# Reviewing a minibinder interface on a HIT family protein

The surface covered on this HIT family protein from Desulfovibrionaceae comprised a short helix near the N terminus and several nearby loops, with a mixture of hydrophobic and charged side chains. The starting design, a helical minibinder of 64 residues, faced it with its first two helices.

Target sequence: MKHACIFCRIAAGEIPCTVLDESEHLLAILDVNPAFPGHTLIIPRAHEENIFRADTSVGAELLDMMRRVGAAVTEATGATGLNIIQNNGRSAWQTVDHLHWHLIPRREGDGFEPWKPGIYDSHTQMKTMAEKIRAAMVRRRQG

Starting binder sequence: SPGFDLRKFLQDLTYANHYARMGDADNAERVMKVILRDHFPDPKERAAMARIFERILERVRAAN

All structures and binding outcomes here were computed, and experiments might show something different. Every substitution was made in the binder, on the running best, and was carried forward only if the design improved on it.

## Helices 2 and 3

Design 1 introduced p.Val34Lys in helix 2, where valine had rested against target Ile15. If this substitution were made, binding would probably be severely compromised. No reliable bound arrangement emerged. A long, charged side chain plausibly suited this hydrophobic contact poorly, especially near target Arg9.

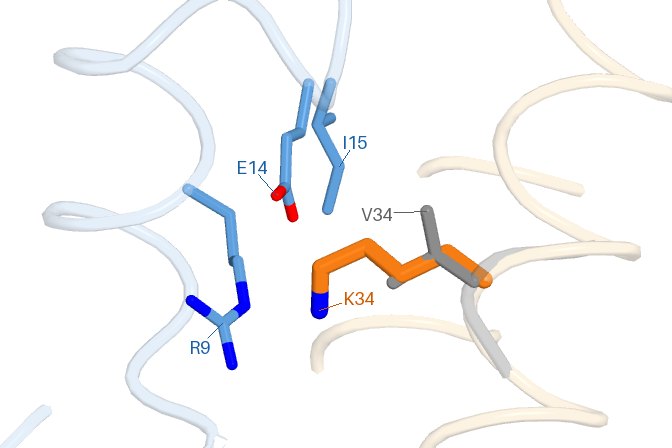
Substitution p.Val34Lys laid onto the earlier pose, with the old side chain gray, the new one orange, and target Arg9, Glu14 and Ile15 blue. These views use one predicted model apiece and draw its polar contacts as dashes; only those that persist from model to model count as bonds in the text.

Design 2 carried p.Glu45Asp, at a helix 3 position with no lasting target contact. With it applied, binding was presumably maintained. Aspartate also stayed clear of the target, which probably explained why shortening the side chain mattered little.

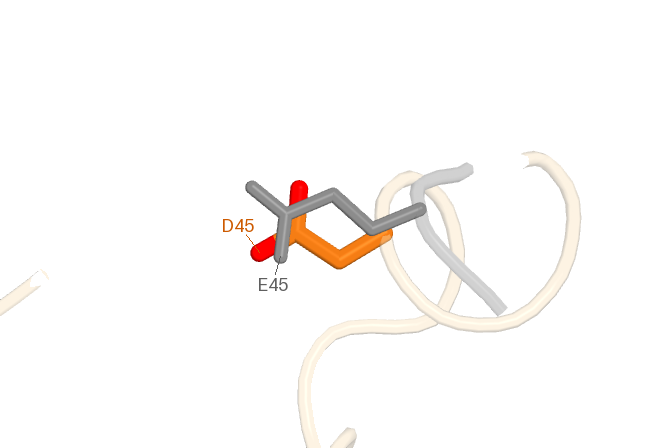
Substitution p.Glu45Asp, with no target residue near enough to draw.

In design 3, p.Arg30Ser replaced a helix 2 arginine that had hydrogen-bonded to the backbone of target Gly13. The binder was predicted to be about as potent as the running best. Serine made no persistent contact, suggesting that the bond was dispensable.

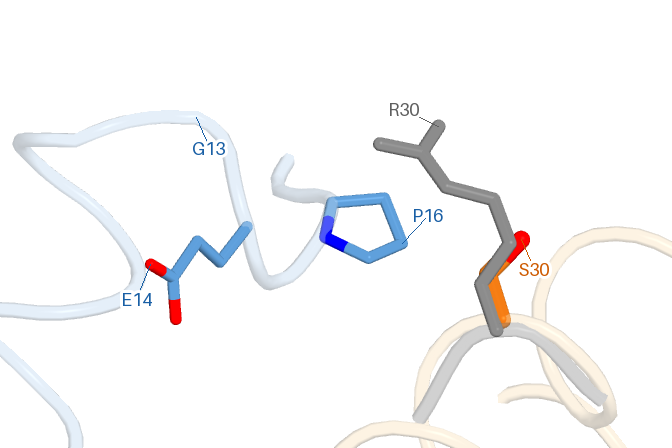
Substitution p.Arg30Ser beside target Gly13, Glu14 and Pro16.

## The shared face of helices 1 and 2

Design 4 combined p.Thr14Val in helix 1 with p.Asn27Ser in helix 2. Threonine had grazed target Val32 and Asn33, while asparagine had lain against target Pro16. Engagement with the target likely remained steady. Valine kept the same glancing contacts and serine only brushed Pro16, so close packing at binder position 27 appeared unnecessary.

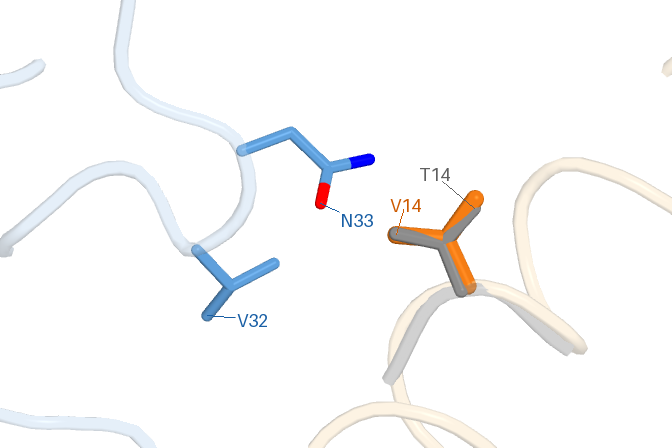
Substitution p.Thr14Val beside target Val32 and Asn33.

Design 5 paired p.Arg7Lys with p.Val31Glu. The helix 1 arginine had formed a salt bridge with target Asp97, bonded to the Thr95 backbone and leaned on the like-charged Arg90. The helix 2 valine had lightly touched target Ile15 and Pro16. Predicted affinity was classed as severely compromised, and the binder could not be placed with confidence. Lysine may have failed to reproduce arginine's hydrogen bonds, or glutamate may have put charge against a nonpolar surface.

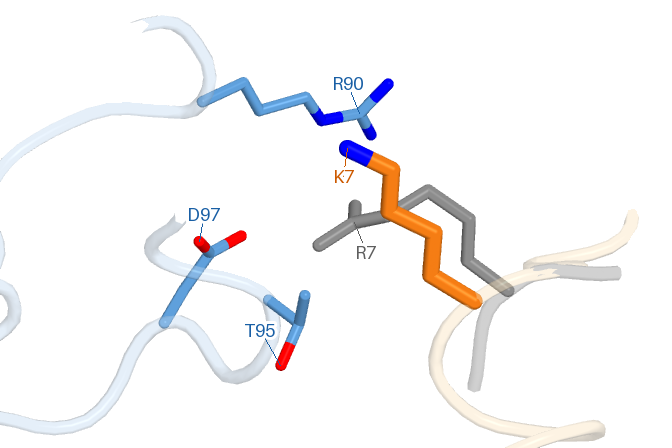
Substitution p.Arg7Lys laid onto the earlier pose, with target Arg90, Thr95 and Asp97.

Design 6 made p.Arg30Ala, again removing the arginine bonded to target Gly13. If this substitution were made, binding would probably be about the same. Alanine held no steady contact, further evidence that a small neutral residue sufficed here.

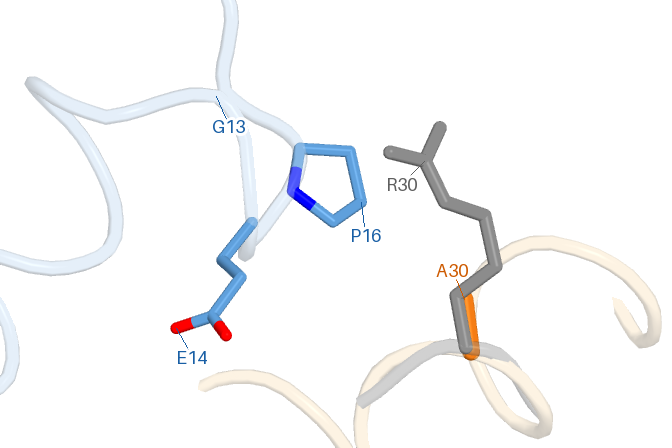
Substitution p.Arg30Ala near target Gly13, Glu14 and Pro16.

Design 7 brought together p.Tyr15Met, p.Arg30Ala and p.Val31Thr. The helix 1 tyrosine had nestled against target Ile6, Ile10 and Val32, the arginine had bonded to Gly13, and the valine had skimmed Ile15 and Pro16. With all three applied, binding was presumably much reduced, and no dependable pose was found. Since p.Arg30Ala alone had been tolerated, suspicion fell on the lost aromatic ring, the polar threonine, or both.

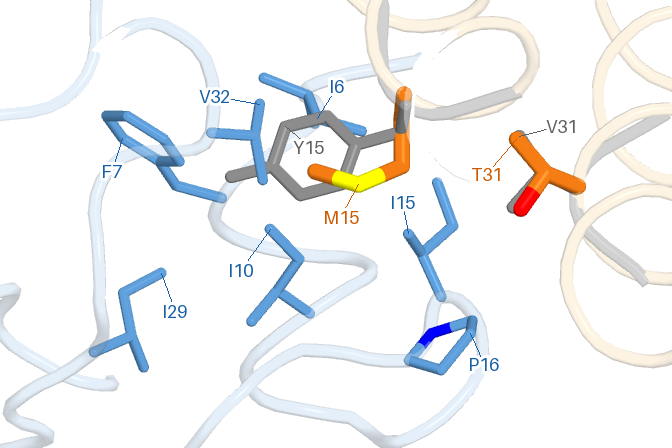
Substitutions p.Tyr15Met and p.Val31Thr laid onto the earlier pose, with target residues including Ile6, Ile10, Ile15, Pro16 and Val32.

Design 8 joined p.Asn27Gly and p.Arg30Glu, replacing residues that had contacted target Pro16 and Gly13, respectively. Predicted engagement faded, and the binder's placement became uncertain. Glycine could have loosened helix 2, or glutamate could have been repelled by target Glu14, but the effects were not separated.

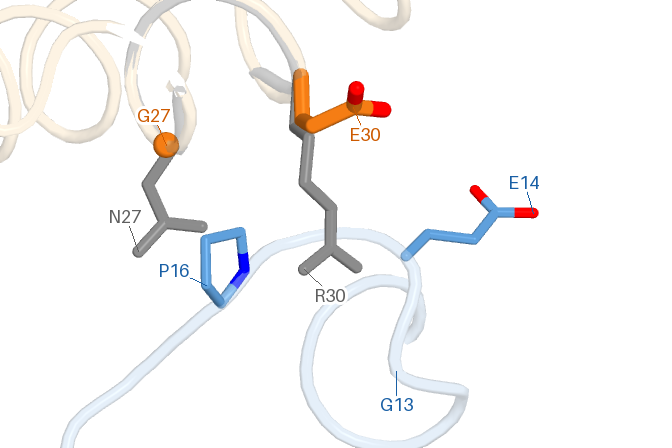
Substitutions p.Arg30Glu and p.Asn27Gly laid onto the earlier pose, with target Gly13, Glu14 and Pro16.

Design 9 contained p.Gln11Val and p.Val31Asp. The helix 1 glutamine had bonded to the backbone of target Thr95 and pressed against Val96, while binder Val31 had bordered target Ile15 and Pro16. Expected affinity was classed as greatly compromised, with no trustworthy pose. Valine's inability to form a side-chain hydrogen bond was one possible cause. An acid beside hydrophobic residues, as in design 5, was another.

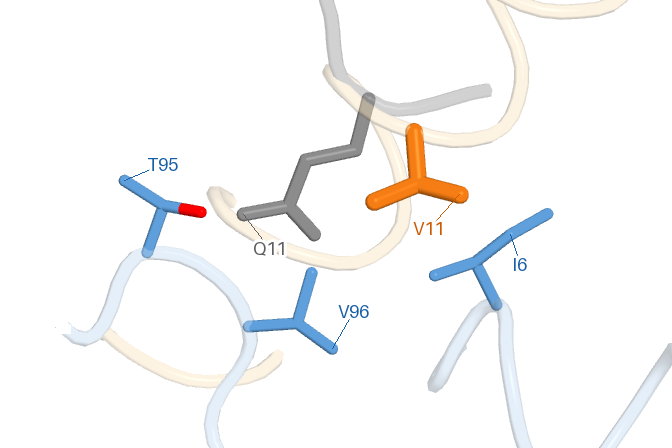
Substitution p.Gln11Val laid onto the earlier pose, with target Ile6, Thr95 and Val96.

## Along helix 1

In design 10, p.Tyr19Gly removed a tyrosine that had covered target Pro16 and hydrogen-bonded to the backbone of Pro16 and Cys17. Predicted affinity fell into the severely compromised class. The complex had no convincing arrangement, probably because glycine gave up both packing and hydrogen bonding while making the helix more flexible.

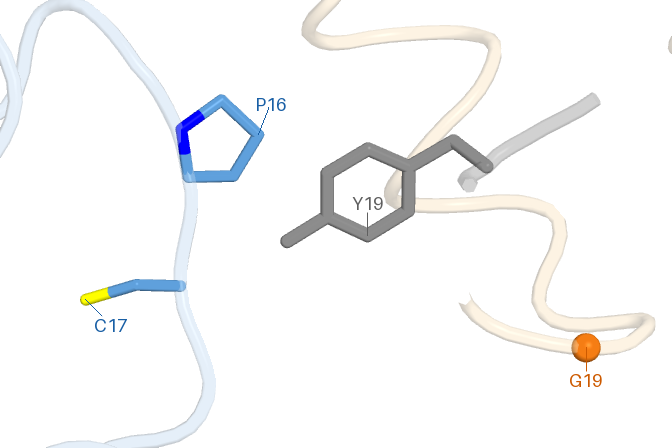
Substitution p.Tyr19Gly laid onto the earlier pose, with target Pro16 and Cys17.

Design 11 applied p.Tyr15Leu to the tyrosine seated against target Ile6, Ile10 and Val32. If it were made, binding would probably suffer greatly. No reliable pose remained. Hydrophobicity alone seemed insufficient, and the patch probably favored the reach and broad face of the ring.

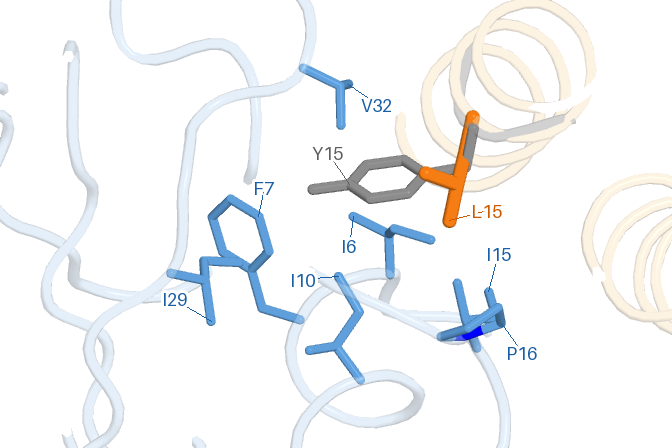
Substitution p.Tyr15Leu laid onto the earlier pose, with target residues including Ile6, Phe7, Ile10 and Val32.

Design 12 placed p.Thr14Tyr where threonine had just reached target Val32 and Asn33. With it applied, binding was presumably reduced. Its contacts could not be assigned confidently, but a site that had accepted the similarly sized valine may have lacked room for a ring.

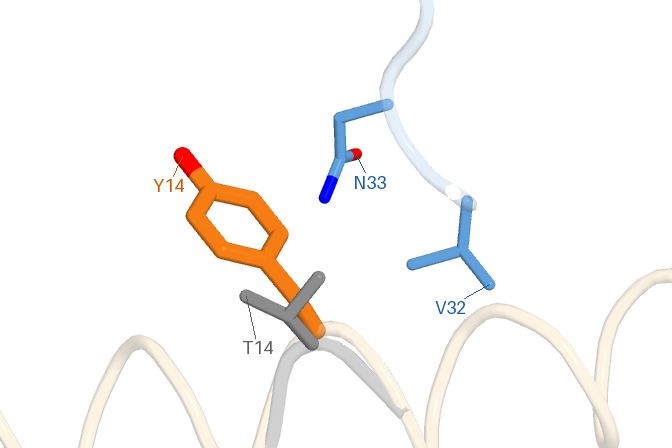
Substitution p.Thr14Tyr beside target Val32 and Asn33.

Design 13 combined p.Leu10Lys and p.Gln11Asn. Leucine had made no lasting target contact, whereas glutamine had engaged target Thr95 and Val96. The pair was predicted to render the binder more potent, and this design became the running best. Asparagine preserved both contacts and added packing against target Ile6, while the new lysine stayed off the target. Binder Lys8 also gained packing and a backbone hydrogen bond with target His3. The shorter amide may have let helix 1 settle closer, although neither substitution was tested alone.

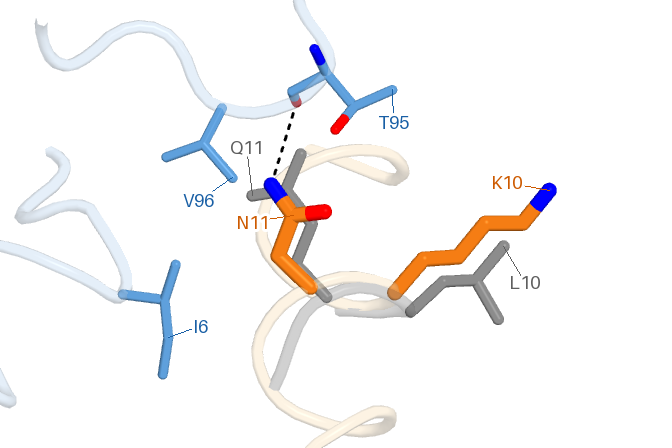
Substitutions p.Gln11Asn and p.Leu10Lys with target Ile6, Thr95 and Val96.

Design 14 added p.Asp12Ser, p.Thr14Val and p.His18Arg. Aspartate had grazed target Ile6, Arg9 and Ile15, threonine had brushed Val32 and Asn33, and histidine had rested on Val32. Modelled engagement intensified, and all three were carried forward. Serine lightly touched target Ala4 and Ile6, while valine and arginine kept their predecessors' contacts. Binder Asp38 gained a backbone hydrogen bond with target His3 and packing against Ala4, but binder Lys8 and Asn11 lost their packing on target His3 and Ile6, respectively. Removing a charge beside the isoleucines might have helped, though no single cause was isolated.

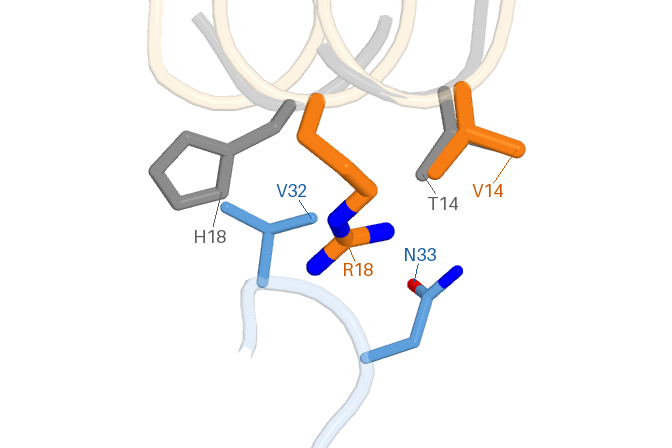
Substitutions p.His18Arg and p.Thr14Val beside target Val32 and Asn33.

Design 15 made the reversion p.Arg18His, where arginine had lain against target Val32. Predicted affinity was classed as improved, making this the running best. Histidine touched the same valine, so the contacts did not explain the difference. The result implied that design 14 had owed its gain to one or both of its other substitutions.

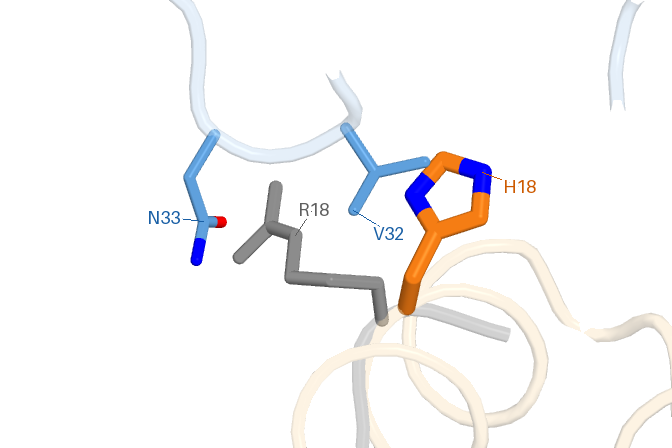
Substitution p.Arg18His beside target Val32 and Asn33.

## Around the target's N terminus and adjoining helix

Design 16 paired p.Lys8Glu with p.Asn11Gln. Lysine had bonded to the backbone of target His3 and rested on Ala4, while asparagine had bonded to the Thr95 backbone and rested on Val96. If both substitutions were made, binding would probably be compromised. Glutamate formed a salt bridge with target Lys2 instead, and glutamine lay against Thr95 and Val96 without the hydrogen bond. The new ion pair apparently failed to repay the lost bonds to the target backbone.

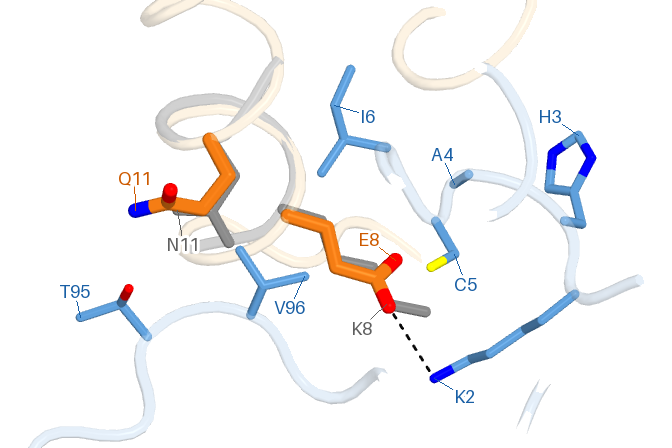
Substitutions p.Lys8Glu and p.Asn11Gln with target residues including Lys2, His3, Ala4, Thr95 and Val96.

Design 17 introduced p.Arg30Met and p.Val34Arg in helix 2. In the running best, the arginine had leaned on target Pro16, and the valine on Arg9 and Ile15. With both applied, binding was presumably much reduced. Methionine kept the Pro16 contact. The new arginine lay against target Arg9, Glu14 and Ile15, bringing like charges together, and binder Arg37 lost its salt bridge to Glu14. Together with design 1, this pointed to a long cation at position 34 as the likelier cause.

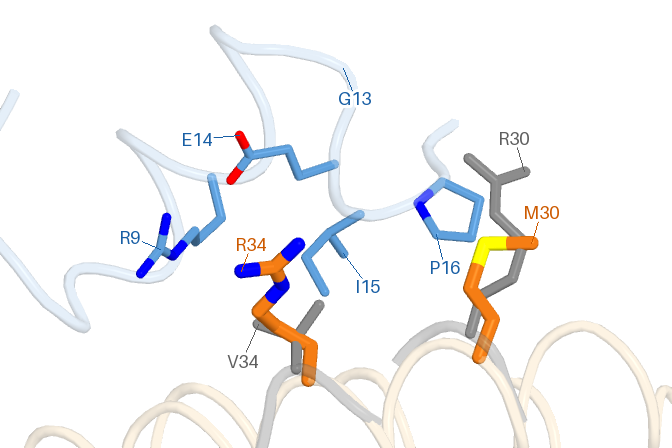
Substitutions p.Val34Arg and p.Arg30Met with target Arg9, Gly13, Glu14, Ile15 and Pro16.

Design 18 combined p.Asp38His and p.His39Trp in helix 2. Aspartate had formed a salt bridge with target Arg9 alongside its His3 and Ala4 contacts, and histidine had grazed Ala4. The pair was predicted to render the binder far less potent. The new histidine hydrogen-bonded to target His3, Arg9 and Glu14, and tryptophan spread across Ala4, Cys5, Ile6 and Arg9. However, binder Lys8 lost its hold on target His3 and Ala4. That loss and the missing salt bridge may have outweighed the added contacts.

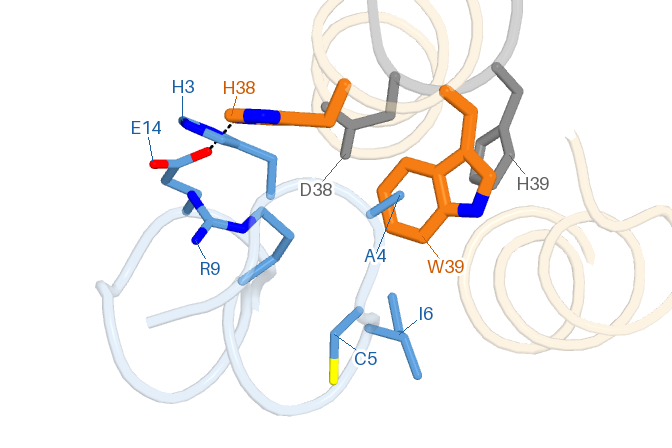
Substitutions p.Asp38His and p.His39Trp with target His3, Ala4, Cys5, Ile6, Arg9 and Glu14.

## The whole interface

Design 15 was the best overall, with a confidently modelled interface and far better predicted binding than the start. It retained p.Leu10Lys, p.Gln11Asn, p.Asp12Ser and p.Thr14Val.

Final binder sequence: SPGFDLRKFKNSLVYANHYARMGDADNAERVMKVILRDHFPDPKERAAMARIFERILERVRAAN

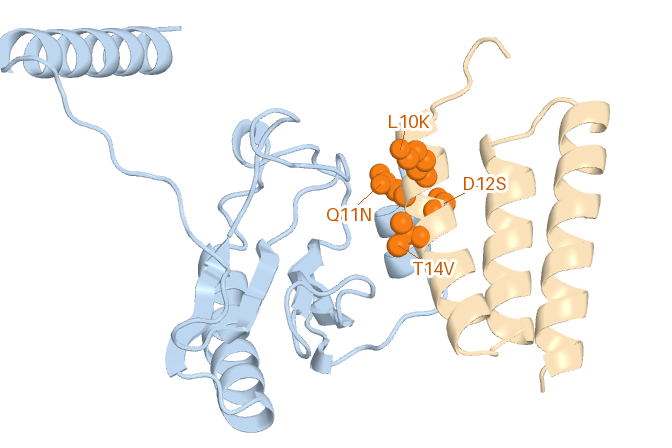
The final complex, with the target pale blue, the binder pale orange and the side chains that differ from the start as orange spheres.

The predictions favored a hydrophobic center built on binder Tyr15, against target Ile6, Ile10, Ile15 and Val32, and binder Tyr19, which combined packing on target Pro16 with backbone hydrogen bonds. Compact, nonpolar valines at binder positions 31 and 34 covered target Ile15. Histidine was preferred to arginine at binder position 18, and a small branched residue suited position 14.

Around that center, the favored design used binder Arg7, Lys8 and Asn11 to hydrogen-bond to the target backbone. Binder Arg7, Arg37 and Asp38 supplied opposite charges to target Asp97, Glu14 and Arg9, respectively. None of these binder positions was varied alone, and Lys10 and Ser12 likewise helped only as part of a group, if at all. Binder position 30 tolerated small neutral residues, position 27 accepted serine, and position 45 accepted either acid.

The predictions argued against replacing either tyrosine with the nonaromatic residues tried, or putting a long cation at position 34 or a bulky ring at position 14. On the weaker evidence of combined substitutions, they also disfavored polar or acidic residues at position 31 and extra bulk that cost the Asp38 salt bridge.